The target was the growth inhibitor PemK from Streptosporangiales.

Target sequence: MSDHRFGEVWTVQLGDRQEDRLIVSGDFYHTLYGDNVLTAHVAPADMARSLTAFVVDVGDGQAAMVDRISTVAVTRLKSKVGNLPEAQLSDVRSMIGTIFGLTG

Starting nanobody (VHH), numbered sequentially along the chain: EVQLVESGGGLVQPGGSLRLSCTTSTSISSLRAMGWYRQAPGKQRELVASIFRLGGTDYADSMKGRFTISRDNARNTVFLEMNNLTTEDTAVYYCNAFRLSSSGSTEHYWGQGTQVTVSS

Predicted complex (target, then binder):
């Protein structure tokens, strides 16, 4: 059983392909709804920046596009491949607030 | 298969330091994660530290601040720097590598271990 948290990067198995995804759902959500996670798509950083302004670097020349969100079943989370430092987690939270119109 | 060779273990006095090395037979970039585990006599094997393909690290709570995991991708080597050692750190330390097959099967590879003994 996967032990996954907000701000981690995981390789997910989608049929015959593997993709890296940044977990953007909160840990409380995972406690309540243990079957799924919400994930942001990861791409080469230059490509991600050409597609959206909502970008966070995740390492090794890769970046997460925080506005490109898909639901993934927890059983498809196969391998943790990174985690974001706290400063970047704060950026992700701020981006989510902006993307979903959450005013503070 | 992935072969892992540990080195750098030995006898050290309390308060001392050691640096363990683990060299892999494959490119580190092809692995999802590498890490160090340890097993003291009569105890279960426990995680010490992990380093992930994208560069992040995790440490067991009891090792936080004293141990540092790092890597040299060009030399296919992962290191564990251990500082302020105590007798409770005495154990066999195992290098571990984690890979996914194209079908999503998890593949764990283990070294044979290196003994670390902390004794006055």
């Amino acid at each position: 059983m996967s032990d996954h948290r907000f701000g981690e990067v995981w390789t997910v198995q989608l049929g015959d392909r593997q993709e890296d995804r940044l977990i953007v759902s909160g840990d409380f959500y995972h406690t309540l709804y243990g079957d799924n996670v919400l994930t942001a798509h990861v791409a080469p950083a230059d490509m991600a920046r050409s597609l959206t302004a909502f970008v966070v670097d995740v390492g090794d020349g890769q970046a997460a596009m925080v506005d490109r969100i898909s639901t993934v079943a927890v059983t498809r989370l196969k391998s943790k491949v990174g985690n974001l430092p706290e400063a970047q987690l704060s950026d992700v939270r701020s981006m989510i607030g902006t993307i979903f119109g959450l005013t503070g | 298969e992935v072969q892992l060779v540990e080195s750098g273990g030995g006898l050290v006095q309390p308060g001392g330091s050691l640096r363990l090395s683990c060299t892999t037979s494959t490119s580190i970039s092809s692995l999802r994660a590498m890490g160090w585990y340890r097993q003291a006599p009569g105890k279960q094997r426990e995680l010490v530290a992990s380093i992930f393909r994208l560069g992040g690290t995790d440490y067991a709570d009891s090792m936080k601040g004293r141990f540092t995991i790092s890597r040299d991708n060009a030399r296919n080597t992962v290191f564990l720097e251990m500082n302020n050692l105590t007798t409770e750190d005495t154990a066999v330390y195992y290098c571990n590598a984690f890979r996914l097959s194209s079908s999503g099967s998890t593949e764990h590879y283990w070294g044979q271990g290196t003994q670390v003994t902390v004794s006055s």

None of these binders was made or assayed, so every structure and binding effect described here is a computed prediction.

The first step was Ala33→Gly in the binder's CDR1. The variant's predicted affinity was lower than that of the parent sequence, which at this point was the starting design. Removing a methyl group makes a backbone more flexible, but neither version had a reliable placement on PemK, so no contact explained the drop.

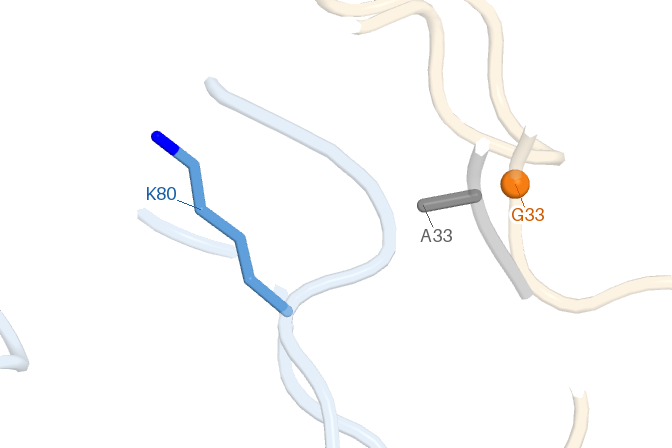
Ala33→Gly near target Lys80, with the old side chain in gray, the new in orange and target residues in blue, as in all close-ups. The close-ups each come from a single predicted structure, whose polar contacts are dashed; the text counts only contacts that most of the models share.

The second step placed Gly56→Asp in CDR2, and the binder was expected to bind worse. Aspartate adds a negative charge and restricts the backbone. With no dependable model of either complex, it was unclear whether that mattered.

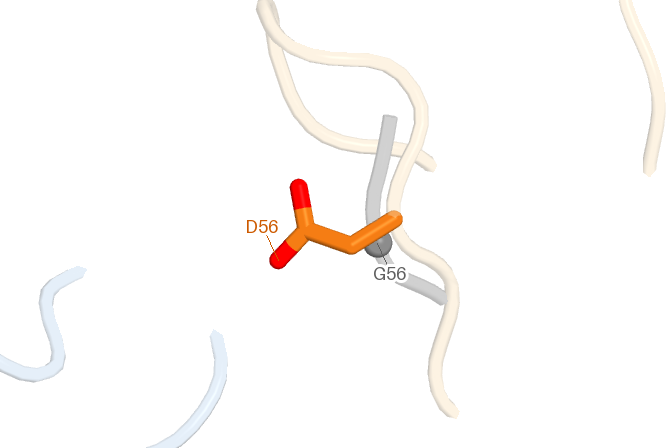
Gly56→Asp, with the old binder laid onto the new pose and no target residue close enough to draw.

Carrying Gly104→Pro in CDR3, the complex of the third step was computed to be less stable than that of the parent sequence. Proline stiffens a loop and removes a backbone hydrogen-bond donor. The binder's position remained uncertain, and the cause with it.

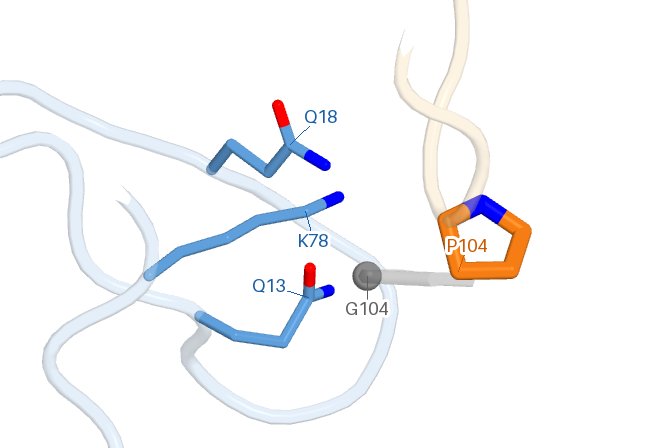
Gly104→Pro with target Gln13, Gln18 and Lys78.

Upon Leu100→Phe in CDR3, the fourth step, the complex was predicted to form less readily. The mutation traded a branched hydrophobic side chain for a larger, flat ring, but neither could be assigned a partner on the target.

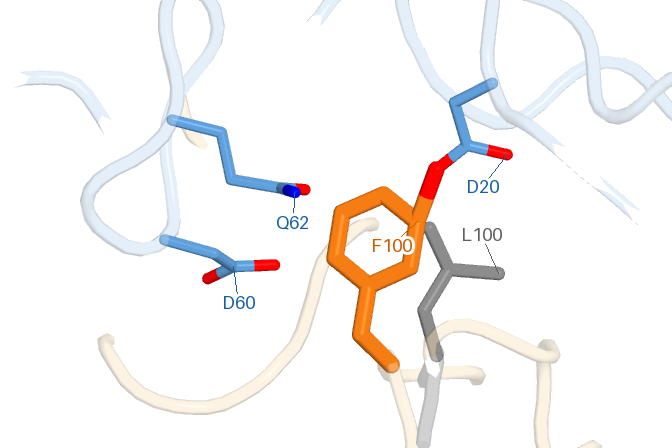
Leu100→Phe with target Asp20, Asp60 and Gln62, the old binder laid onto the new pose.

The fifth step combined Ser102→Gln and Gly104→Arg in CDR3, and modelled affinity fell. Longer polar side chains and an added positive charge produced no settled binding mode, and the effects of the two mutations could not be separated.

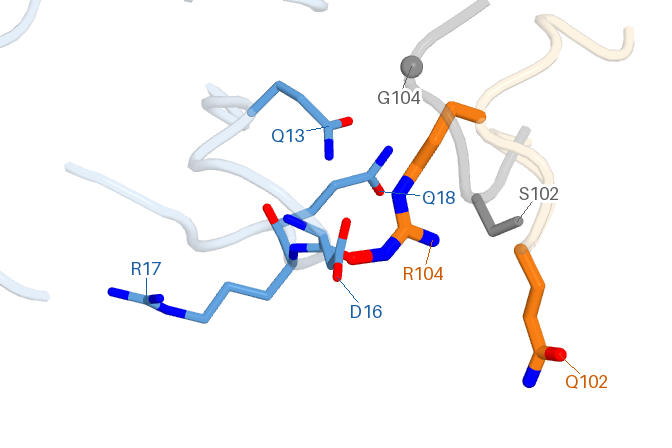
Ser102→Gln and Gly104→Arg with target Gln13, Asp16, Arg17 and Gln18.

With Leu54→Ser in CDR2 and Ser102→Tyr in CDR3, the binder of the sixth step was expected to bind worse than the parent sequence. One loop lost a hydrophobic side chain while the other gained an aromatic one. Again there were no trustworthy contacts to apportion the loss.

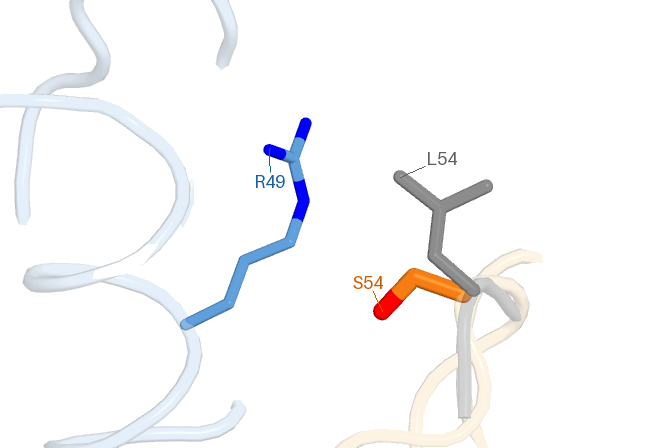
Leu54→Ser with target Arg49, the old binder laid onto the new pose.

The seventh step, Ser101→Val in CDR3, gave a complex that appeared less stable in the prediction. A small hydroxyl side chain became a branched nonpolar one, and the interface stayed undefined.

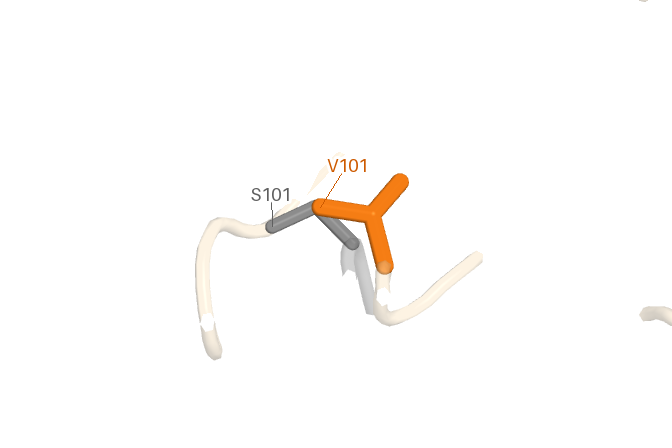
Ser101→Val, with no target residue near enough to show.

Upon Gly104→Ala in CDR3, the eighth step, the complex was computed to form less readily, still without a clear placement. Every variant that replaced this glycine had fared worse, which suggested that the loop preferred its flexibility, although no contacts supported that inference.

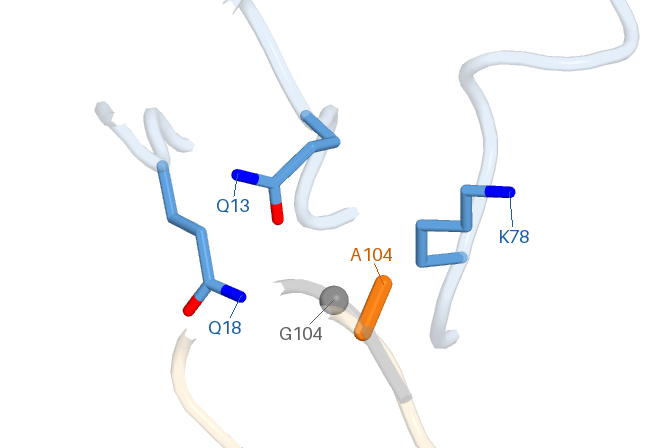
Gly104→Ala with target Gln13, Gln18 and Lys78.

The ninth step was Arg32→Gln in CDR1. Predicted affinity was far higher than that of the parent sequence, and the variant became the new parent. Where the Arg32 binder had no convincing placement, this one settled against the target's β-strands. Binder Gln32 hydrogen-bonded to target Thr11 and Ser79 and packed against Ser79 and Val81.

Glutamine's neutral amide can both donate and accept hydrogen bonds, which suits the hydroxyls of threonine and serine. Arginine was plausibly too long for this spot, or its charge was unwelcome near target Lys78 and Lys80.

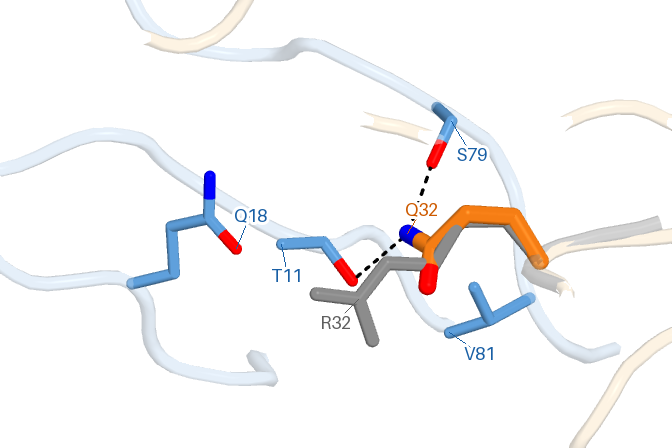
Arg32→Gln with target Thr11, Gln18, Ser79 and Val81.

With Ser105→Tyr in CDR3, the tenth step, the binder was expected to bind worse. Neither serine nor tyrosine made lasting contact with PemK, but binder Gln32 lost its hydrogen bond to target Ser79. The bulky ring may have shifted the loops, disturbing the interface while adding nothing to it.

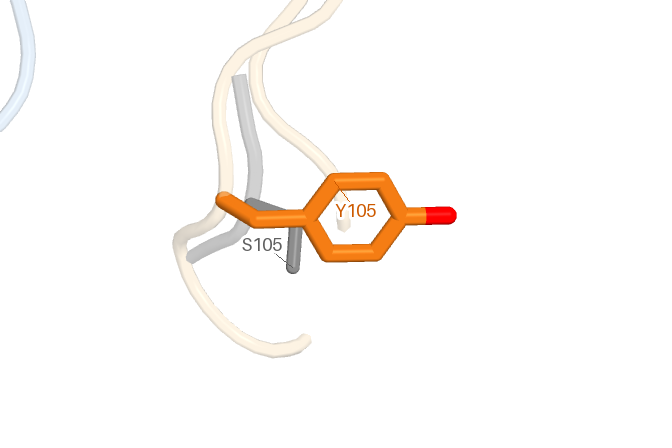
Ser105→Tyr, with no target residue within drawing range.

Carrying Leu54→His in CDR2, the complex of the eleventh step was modelled as far less stable. In the parent sequence, Leu54 lay against target Val9, Val58, Gly59 and Val81, and its backbone hydrogen-bonded to that of Val81. With histidine, the binder could no longer be placed reliably.

This valine-rich patch offers a nonpolar surface, which a leucine can cover without burying any polar atoms. Histidine's rigid, polar ring was probably a poor match. The earlier Leu54→Ser variant was consistent with that reading, though it carried another mutation and had no defined interface.

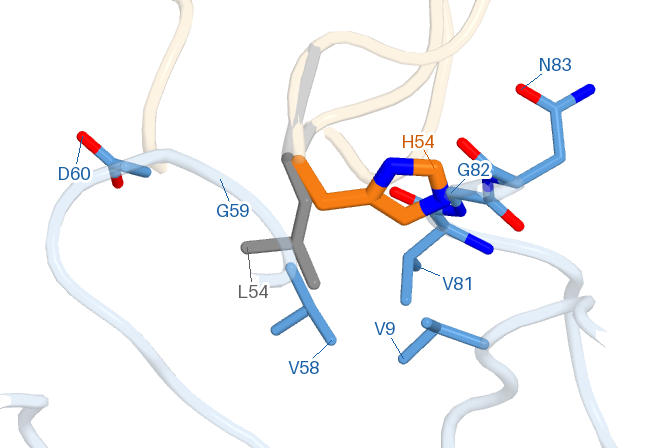
Leu54→His with target Val9, Val58, Gly59, Asp60, Val81, Gly82 and Asn83, the variant laid onto the earlier design's pose.

The twelfth step paired Phe98→Leu with Leu100→Phe in CDR3, and the complex was predicted to form far less readily. Binder Phe98 had rested on target Ser79, and Leu100 on target Thr11, Gln18 and Lys78. After the swap, no dependable binding mode remained.

Leucine can nestle against the nonpolar parts of such polar side chains, where a phenyl ring may not have fitted. Leu100→Phe had also done worse alone, but in a binder with no settled placement, so this loss could not be assigned to either mutation.

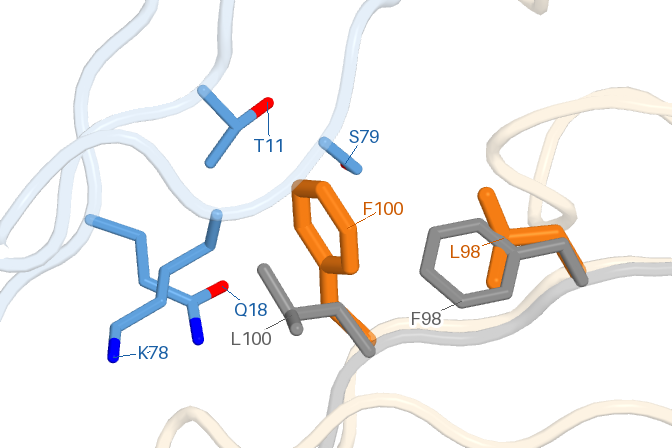
Phe98→Leu and Leu100→Phe with target Thr11, Gln18, Lys78 and Ser79, the variant laid onto the earlier design's pose.

The thirteenth step combined Thr57→Asp in CDR2 with Arg99→Ser in CDR3. Computed affinity rose, and both mutations passed into the parent sequence. The contacts did not explain the gain. The backbone of binder Thr57 had hydrogen-bonded to target Asn83, whereas Asp57 only grazed it. Position 99 had no persistent contact before or after, and binder Leu54 stopped packing against target Gly59.

Both mutations made the binder's charge more negative, which may have suited the strand bearing target Lys78 and Lys80. Neither was tried alone.

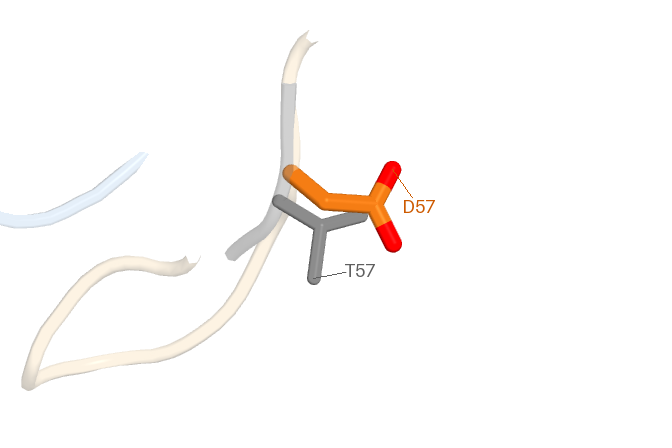
Thr57→Asp, with no target residue close enough to draw.

With Ser103→Gln in CDR3, the fourteenth step, the binder was expected to bind about as well as the parent sequence, and serine was retained. Both side chains merely brushed target Gln13. Glutamine's extra reach apparently found nothing to hold at this edge of the interface.

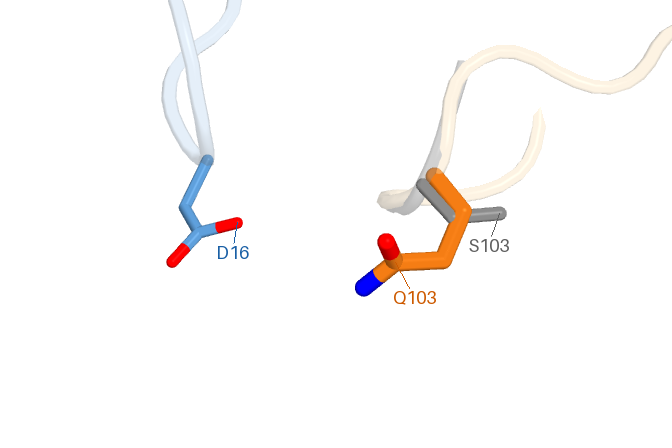
Ser103→Gln with target Asp16.

Carrying Phe98→Asp in CDR3, the complex of the fifteenth step was predicted to be more stable, and the mutation was kept. Binder Phe98 no longer held its earlier contact with target Ser79 in this parent sequence, and Asp98 made no lasting contact either. However, binder Thr106 gained a hydrogen bond to the backbone of target Lys78.

The benefit therefore looked indirect. Aspartate may have let CDR3 settle differently, or its charge may have complemented the target's lysines at a distance. The result also showed that the ring at position 98 was dispensable in this background.

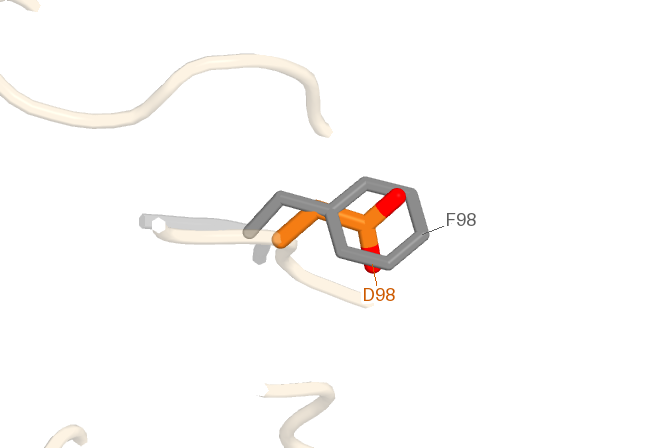
Phe98→Asp, with no target residue near enough to show.

Upon Arg53→Gln in CDR2, the sixteenth step, the complex was computed to form far less readily. Binder Arg53 had made a salt bridge with target Asp20, hydrogen-bonded to Thr11 and packed against Val81. Gln53 kept only the backbone-to-backbone hydrogen bond with Val81, and binder Gln32 also lost its hydrogen bond to target Thr11.

Glutamine is shorter and uncharged, so it could not replace the ion pair, and its arrival seemed to loosen the network around Thr11. The substitution that had helped at position 32 was thus costly here, probably because this arginine had an acidic partner within reach.

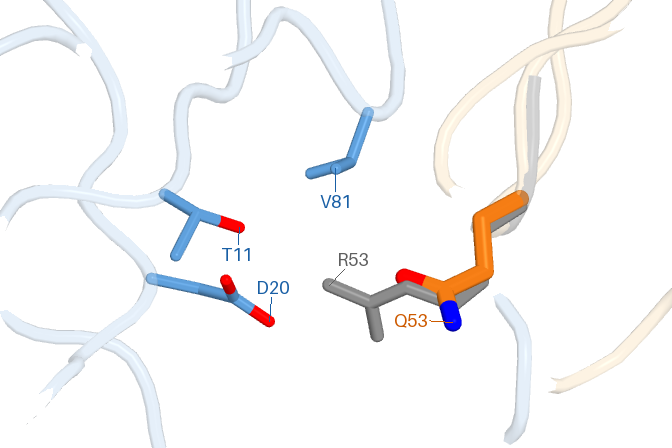
Arg53→Gln with target Thr11, Asp20 and Val81.

The best design overall came from the fifteenth step and carried Arg32→Gln, Thr57→Asp, Phe98→Asp and Arg99→Ser. Its predicted binding was far better than that of the starting design, and its interface was modelled with confidence.

Final sequence: EVQLVESGGGLVQPGGSLRLSCTTSTSISSLQAMGWYRQAPGKQRELVASIFRLGGDDYADSMKGRFTISRDNARNTVFLEMNNLTTEDTAVYYCNADSLSSSGSTEHYWGQGTQVTVSS

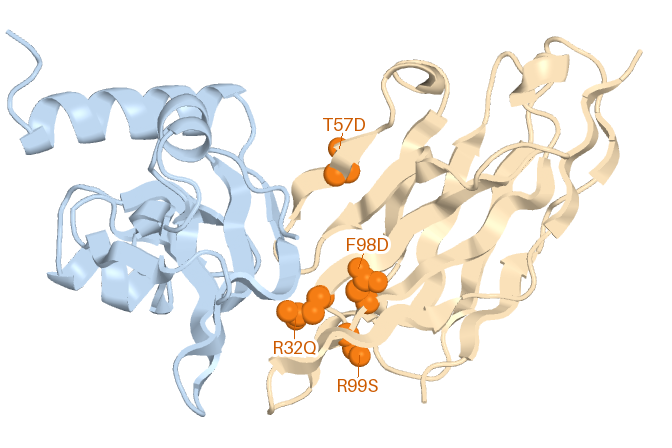
The whole final complex, with the target in pale blue, the binder in pale orange and the side chains that differ from the start as orange spheres.

The predictions favored a binder whose CDR2 paired with the target strand running from Lys78 to Asn83. In the final model, the backbones of binder Arg53 and Leu54 bonded to that of target Val81, and the backbones of Gly55 and Asp57 bonded to target Asn83. The best-supported side-chain needs were a neutral amide at binder position 32 for target Thr11 and Ser79, a long cation at 53 for Asp20, and an aliphatic group at 54 for Val9, Val58 and Val81.

Around this core, binder Phe52 covered target Lys80, Val81 and Gly82, while binder Asp58 formed a salt bridge with Lys80 and a hydrogen bond with Asn83, though neither position was varied. In CDR3, Leu100 packed against target Thr11, Gln18 and Lys78. The backbones of binder Ser101 and Gly104 bonded to target Gln18 and Gln13 respectively, and binder Thr106 reached the backbone of Lys78.

The predictions also leaned toward a more negative binder, with Asp98 and the Asp57/Ser99 pair, although none of these side chains formed a salt bridge with the target. They disfavored arginine at 32, glutamine at 53, polar residues at 54 and a bulky ring at 105. More tentatively, they argued against phenylalanine at 100 and against replacing Gly104.